Target, the MULE transposase domain-containing protein from Rhizopus: MDIMKVSKYFSLDSAFGTSSRSNEALYSLAVRHPDTEKEVPVDYLLTNDQSVAPVLEWLKFFRDNCSMQPEQITVDCSIPDADAIRATFGQNCRIQSCFFHVAQCWSRNLATKVKNQPGQYNNTKVIRGNIMSKLQSVMYETIRENVVEKISQLREKWTLVQPKFVKYLGDRWLALKGYKKWSAANVIEEHRNMRTDNYIESWHNQLKSFI

Starting minibinder: MSLFSLFGPDSSPAEYLEFLRELLEDEAEDVVDDPELIEEILEELEEMRPELVPEFREMLRRARQ

Predicted starting complex, target first:
Amino acid sequence: MDIMKVSKYFSLDSAFGTSSRSNEALYSLAVRHPDTEKEVPVDYLLTNDQSVAPVLEWLKFFRDNCSMQPEQITVDCSIPDADAIRATFGQNCRIQSCFFHVAQCWSRNLATKVKNQPGQYNNTKVIRGNIMSKLQSVMYETIRENVVEKISQLREKWTLVQPKFVKYLGDRWLALKGYKKWSAANVIEEHRNMRTDNYIESWHNQLKSFI
Amino acid sequence: MSLFSLFGPDSSPAEYLEFLRELLEDEAEDVVDDPELIEEILEELEEMRPELVPEFREMLRRARQ
Repeated sequence: MDIMKVSKYFSLDSAFGTSSRSNEALYSLAVRHPDTEKEVPVDYLLTNDQSVAPVLEWLKFFRDNCSMQPEQITVDCSIPDADAIRATFGQNCRIQSCFFHVAQCWSRNLATKVKNQPGQYNNTKVIRGNIMSKLQSVMYETIRENVVEKISQLREKWTLVQPKFVKYLGDRWLALKGYKKWSAANVIEEHRNMRTDNYIESWHNQLKSFI
Repeated sequence: MSLFSLFGPDSSPAEYLEFLRELLEDEAEDVVDDPELIEEILEELEEMRPELVPEFREMLRRARQ
């Protein structure tokens, strides 16, 4: 059985600077096995061209020669990978951001962009935790109207006191309805990776503790 | 919130290094000019992956150039 032809759910990962030569990029394509739901590696692409072109030609090869017709591809935070997927498979393929990698991006930016402001004496670790908790509440919200309301609440609470982080969030994660790629309310299928499901369960338990 | 709170026992040294590399690629000046953040990173790295401390110090040195 040709797993590329029958499979609907894939993941595409990218890594840059994997050697002393900073121009190199490594891409990996994996399929979610329809019976076991485990990710199975299919192929790798190594290139010194970090533009979208090598990834695009690589994906077109699978579309044209392996009958790949994905319903959803999970990506890390890479915008060029999302562009390549859109160009190859069009609107018939949902691009899903990996929730774990999105949370890692947020964690790094909370570390650099959340600071005590003049007249504020809060612990930055506590502030980072509060913002991350609200962000994960947005991510795992299953009702689309509630997603928009939670984003509005987050902006209302934090824009004046953490403007650098709120600007980052708006530019990178909210603009052009970008939240739809990392929102549980927009997931097409119940097929989520195990890390995503673990976050939902953990968040609900933490919320009960604080209410 | 700890900087490495999203990492687990199955997280590899390479995943830590990628996190740190991306941190410095995104906002190098915000890291290198914040000694409290640097100390926080070093303390958590010493606890979780002490063998990576020399490499993070080298990343910092490069980012300051």

All structures and effects described here are computed predictions, not measurements.

## Position 37

Problem: The binder's Leu37, in helix 3, rests on the target's Ala111 and Thr112. Does the L37F mutant gain or lose predicted affinity?

Solution: It loses affinity, and no reliable pose emerges. The aromatic ring is probably too bulky for this spot.

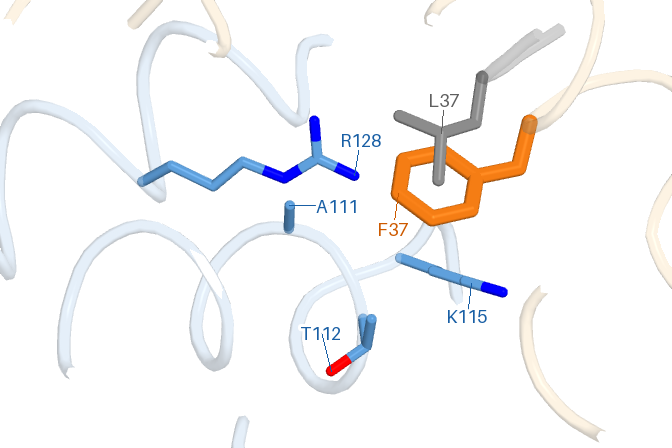
L37F near the target's Ala111, Thr112 and Arg128, with the old side chain gray, the new one orange and target residues blue. Here and below, any dashes link polar atoms that lie close in one sampled model; the text counts only contacts that most of the models share.

## Positions 26 and 44

Problem: The binder's Asp26 (helix 1) grazes the target's Arg108, and its Glu44 (helix 3) grazes the target's Lys125. Which way does predicted affinity move with D26E and E44D?

Solution: Upward, and both replacements are kept. Glu26 forms a salt bridge with Arg108, and Asp44 with Lys125. Each acid's new length seems to suit its partner, though their contributions cannot be separated.

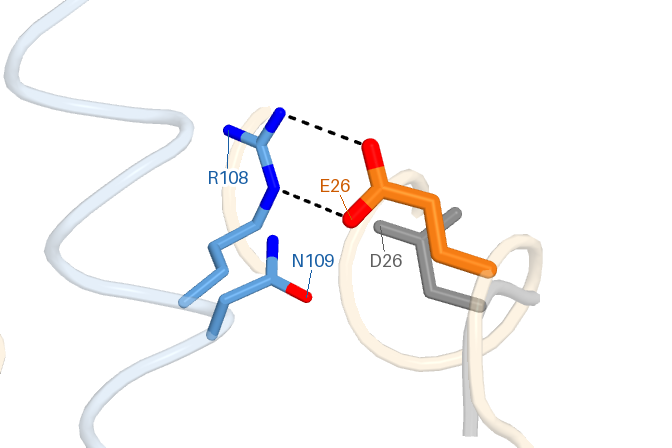
D26E beside the target's Arg108 and Asn109.

## Position 37 again

Problem: Is L37A, which shortens the binder's leucine lying against the target's Ala111 and Thr112, predicted to be neutral?

Solution: No, it is highly detrimental, leaving no dependable pose. Alanine likely gives too little packing where phenylalanine was too large.

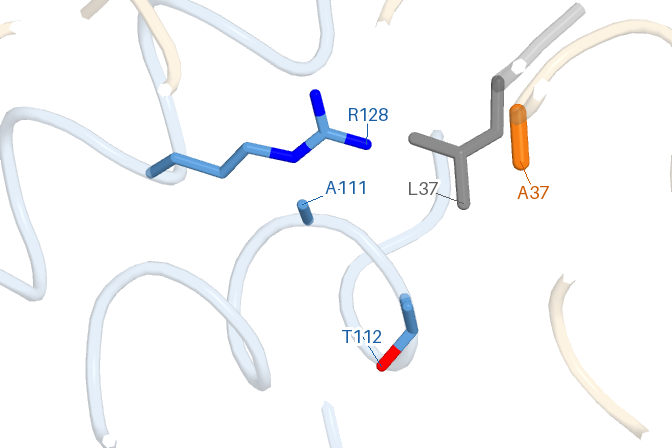
L37A with the target's Ala111, Thr112 and Arg128.

## Positions 7 and 40

Problem: The binder's loop residue Phe7 brushes the target's Gln104. Its Glu40, in helix 3, lies against the target's Lys125 and pairs with Arg128. Does F7L with E40I gain or lose predicted affinity?

Solution: It loses heavily, and the pose becomes uncertain. Isoleucine cannot form a salt bridge, a plausible cost, but F7L may share the blame.

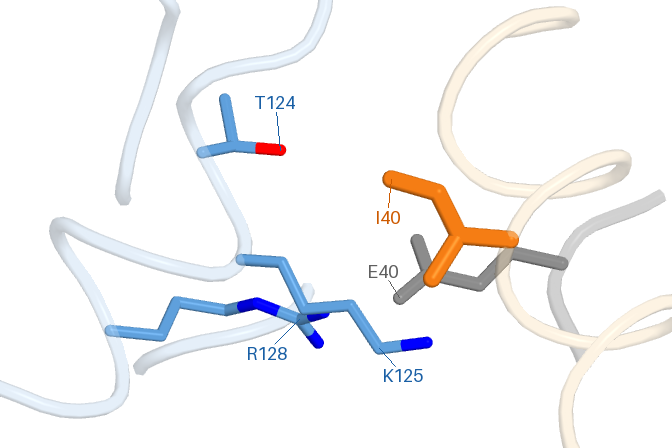
E40I near the target's Thr124, Lys125 and Arg128.

## Positions 18 and 30

Problem: The binder's Glu18 (helix 1) skims the target's Phe16, while its Asp30 (helix 2) rests on the target's Thr112 and pairs with Lys164. Where do E18Y and D30Y take predicted affinity?

Solution: Downward. Tyr18 only skims the target's Ser14, Phe16 and Asp76. Tyr30 still meets Thr112 but loses the Lys164 salt bridge, and the binder's Glu22 loses its bridge to the target's Arg108. The rings apparently fail to repay the lost charge pairs.

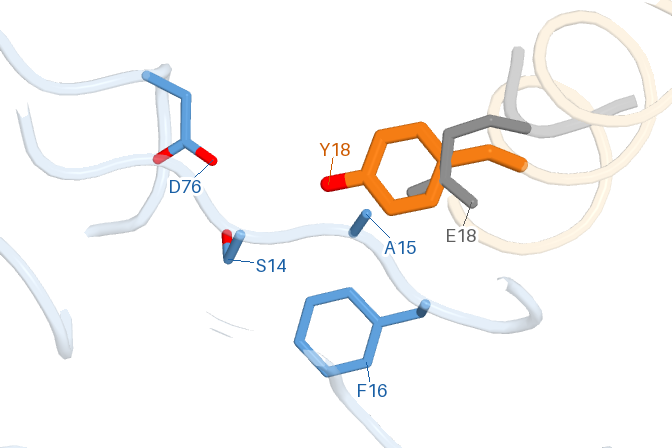
E18Y among the target's Ser14, Phe16 and Asp76.

## Positions 30 and 34

Problem: The binder's Asp30 contacts the target's Thr112 and Lys164, and its loop residue Asp34 lightly touches the target's Lys115. Is D30E with D34S neutral for predicted binding?

Solution: Yes, roughly, and neither is kept. Glu30 preserves both the packing and the salt bridge, while Ser34 makes no lasting contact. Either acid seems to serve at 30, and Asp34 appears to add little.

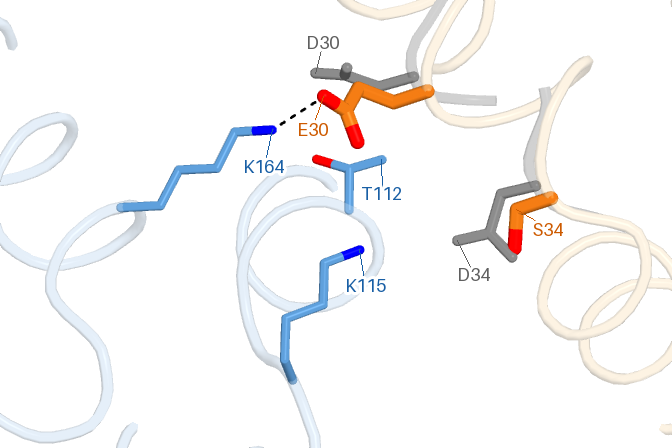
D30E and D34S with the target's Thr112, Lys115 and Lys164.

## Positions 19 and 23

Problem: In the binder's helix 1, Phe19 lies across the target's Gln104, Ser107 and Arg108, and Leu23 also leans on Arg108. Does F19L with L23K raise or lower predicted affinity?

Solution: It lowers it sharply, with no trustworthy pose. The mutant removes a broad ring and puts a positive charge beside arginine, and either could be responsible.

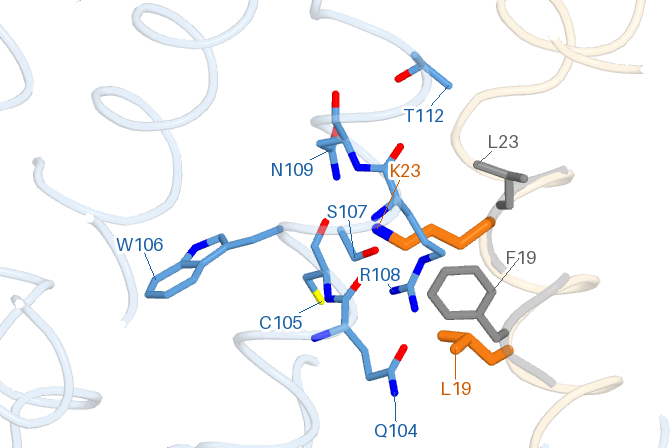
F19L and L23K laid onto the earlier design's pose, near the target's Gln104, Ser107 and Arg108.

## Position 23

Problem: Which way does predicted affinity move when L23P replaces the binder's leucine against the target's Arg108?

Solution: Steeply downward, and the binder cannot be placed reliably. Proline lacks a backbone NH and probably distorts helix 1, besides removing leucine's packing.

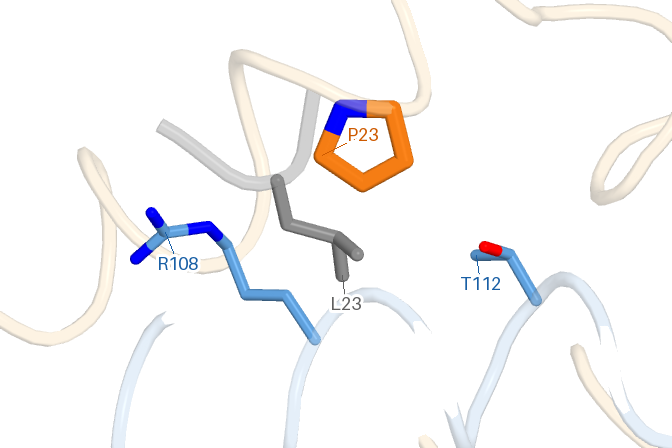
L23P beside the target's Arg108 and Thr112.

## Positions 3 and 18

Problem: The binder's loop residue Leu3 grazes the target's Ser107 and Ala111, and its Glu18 grazes the target's Phe16. Is L3I with E18Q predicted to be neutral?

Solution: No, it is beneficial, and this mutant becomes the best design so far. Ile3 settles on Ala111 and makes a backbone hydrogen bond to Ser107, while Gln18 still only grazes Phe16. Isoleucine's branched shape may seat the loop better, although neither replacement is tested alone.

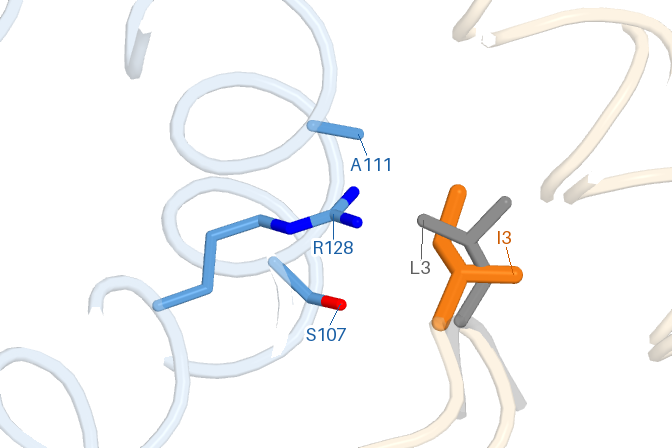
L3I near the target's Ser107, Ala111 and Arg128.

## Positions 19 and 37

Problem: The binder's Phe19 covers the target's Gln104, Ser107 and Arg108, and its Leu37 meets the target's Ala111 and Thr112. Does F19T with L37I gain or lose predicted affinity?

Solution: It loses a great deal, and no firm pose is found. Both new residues branch close to the backbone, which suits helices less well, and threonine offers far less surface. Either change could matter.

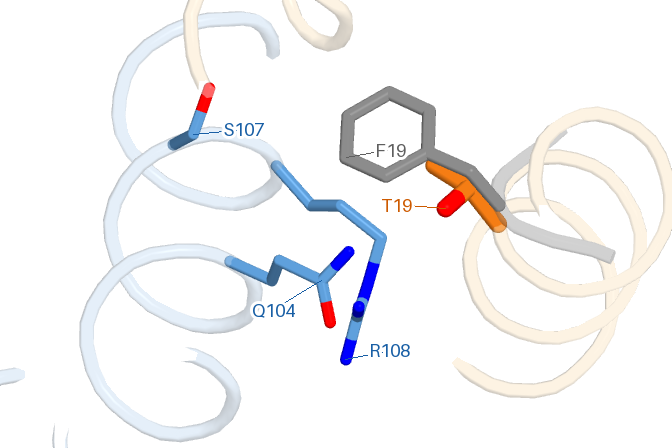
F19T facing the target's Gln104, Ser107 and Arg108.

## Position 7

Problem: The binder's Phe7 makes only glancing contact with the target's Gln104. Where does F7L alone take predicted affinity?

Solution: Downward. Leu7 touches Gln104 just as lightly, but the binder's Phe19 no longer rests on that residue. Phe7 may help indirectly, by supporting other binder side chains.

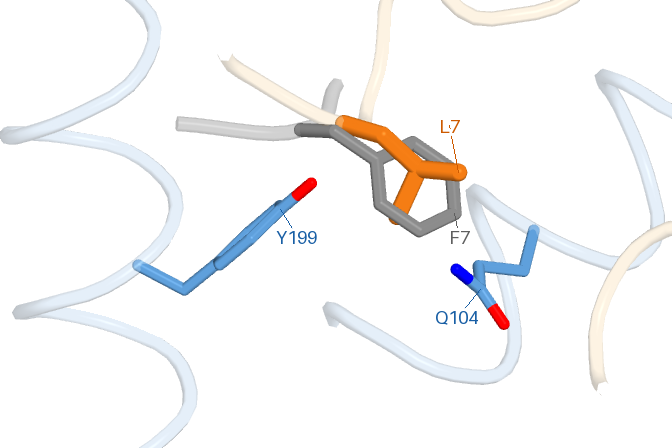
F7L near the target's Gln104 and Tyr199.

## Positions 6 and 7

Problem: The binder's loop residue Leu6 nestles against the target's Ala103, Gln104 and Tyr199, while its Phe7 brushes Gln104. Is L6R with F7M neutral for predicted binding?

Solution: No, it is detrimental. Arg6 keeps Ala103 and Gln104, trades Tyr199 for the target's Met132, and hydrogen-bonds to the target's Gln104 and Gln136. Met7 still brushes Gln104. However, the binder's Ser5 loses a backbone hydrogen bond to the target's Gln206, and its Phe19 slips off the target's Ser107. These losses may outweigh the new bonds.

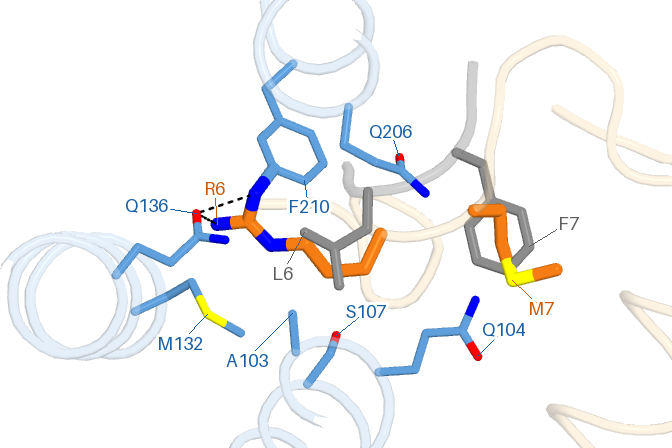
L6R and F7M with the target's Ala103, Gln104, Met132 and Gln136.

## Positions 7 and 40 again

Problem: The binder's Phe7 skims the target's Gln104, and its Glu40 now forms salt bridges with the target's Lys125 and Arg128. Does F7M with E40L gain or lose predicted affinity?

Solution: It loses badly, with no dependable pose. The previous mutant holds a pose despite F7M, so suspicion falls on placing a hydrophobic residue between two positive charges.

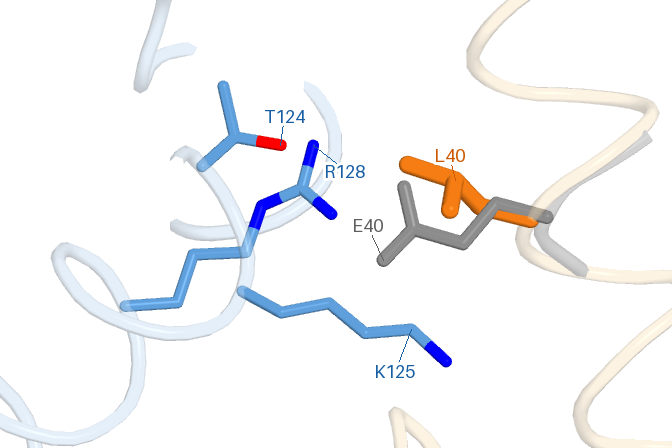
E40L near the target's Thr124, Lys125 and Arg128.

## Positions 18 and 19

Problem: The binder's Gln18 brushes the target's Phe16, and its Phe19 spans the target's Gln104, Ser107 and Arg108. Which way does predicted affinity move with Q18F and F19N?

Solution: Downward. Phe18 finds no stable partner, and Asn19 retains only Arg108, adding a hydrogen bond to it. The binder's N-terminal loop gains contacts through Met1, Ser2 and Leu6 but loses those of Ile3 and Ser5. Asparagine probably covers too little of the target helix, though Q18F may contribute.

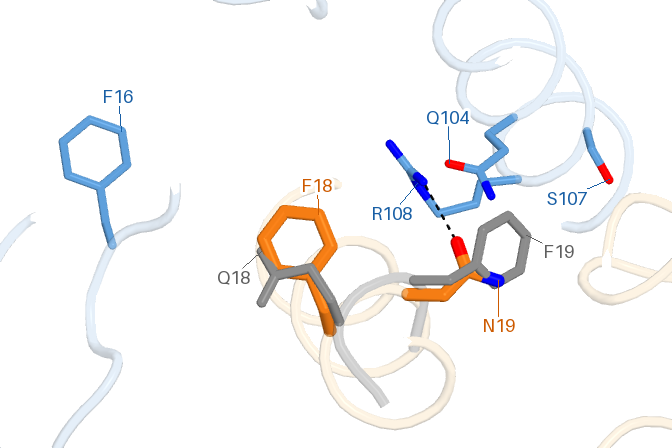
Q18F and F19N with the target's Phe16, Gln104, Ser107 and Arg108.

## Positions 19 and 40

Problem: The binder's Phe19 sits on the target's Gln104, Ser107 and Arg108, and its Glu40 pairs with the target's Lys125 and Arg128. Is F19E with E40Q predicted to be neutral?

Solution: No, it is severely detrimental, and the pose is unresolved. Glutamine keeps glutamate's size without its charge, and the ring at 19 disappears too, so the cause is ambiguous.

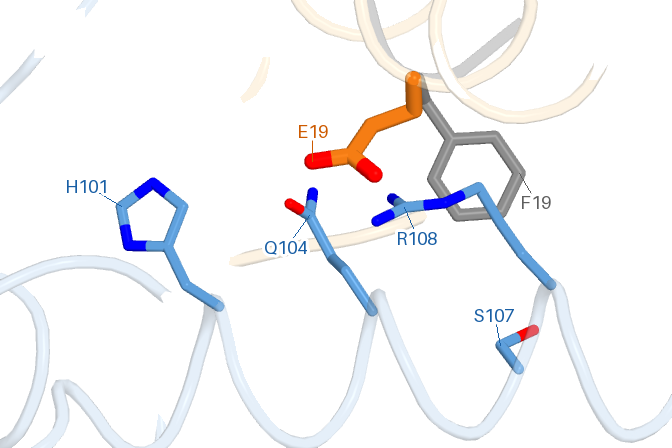
F19E laid onto the earlier design's pose, near the target's Gln104, Ser107 and Arg108.

## Positions 7 and 44

Problem: The binder's Phe7 grazes the target's Gln104, and its Asp44 pairs with the target's Lys125. Does F7L with D44T gain or lose predicted affinity?

Solution: It loses greatly, leaving no reliable pose. F7L alone costs less, which suggests that removing the charge at 44 adds to the damage.

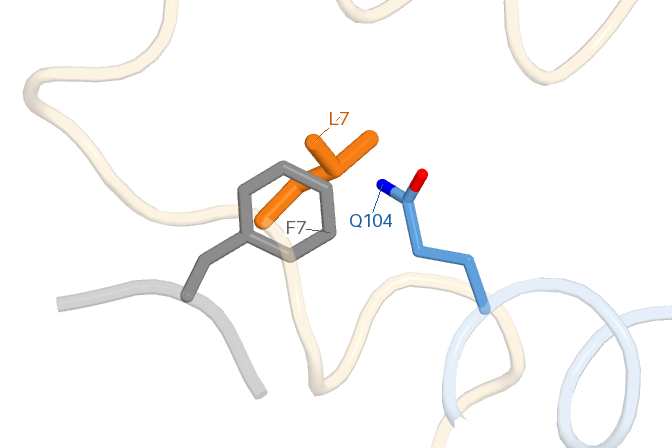
F7L beside the target's Gln104.

## Position 27

Problem: The binder's loop residue Glu27 rests on the target's Thr112 and forms a salt bridge with Lys113. Where does E27D take predicted affinity?

Solution: Upward, and the replacement is kept. Asp27 preserves both contacts and adds a hydrogen bond to Thr112, although the binder's Ser5 loses its bond to the target's Gln206. The shorter acid seems well placed to engage both neighbors.

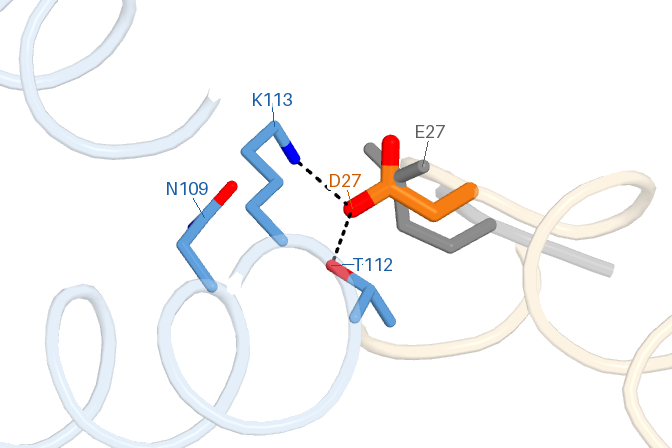
E27D with the target's Asn109, Thr112 and Lys113.

## What the predictions favor

The best design overall carries L3I, E18Q, D26E, E27D and E44D, and is predicted to bind far better than the start.

Final sequence: MSIFSLFGPDSSPAEYLQFLRELLEEDAEDVVDDPELIEEILEDLEEMRPELVPEFREMLRRARQ

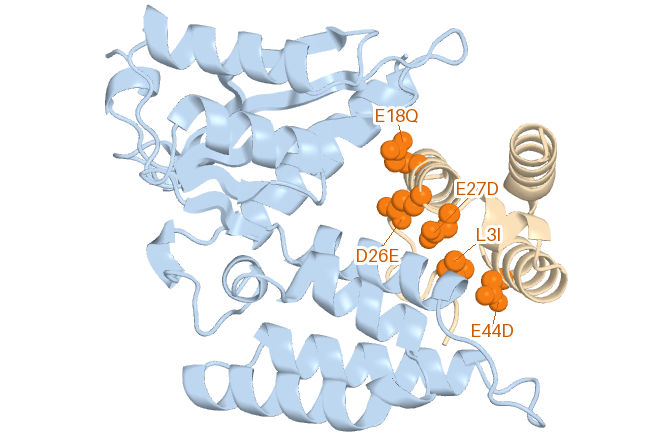
The final complex, with the target pale blue, the binder pale orange and the changed side chains as orange spheres.

The predictions favor hydrophobic packing along the target's helical stretch from Ala103 to Thr112, supplied by the binder's Ile3, Leu6, Phe19, Leu23 and Leu37. Size matters at 37, where both larger and smaller residues fare worse. Every mutant lacking Phe19 or Phe7 also falls back, even though Phe7 scarcely meets the target.

Around this patch, the target's positive charges call for acids on the binder: Glu22 and Glu26 for Arg108, Asp27 for Lys113, either acid at 30 for Lys164, Glu40 for Lys125 and Arg128, and Asp44 for Lys125. Every predicted gain includes a subtle change of length or branching. The models argue against neutralizing the acids at 30, 40 and 44, putting proline in helix 1, or trading broad packing for a few hydrogen bonds.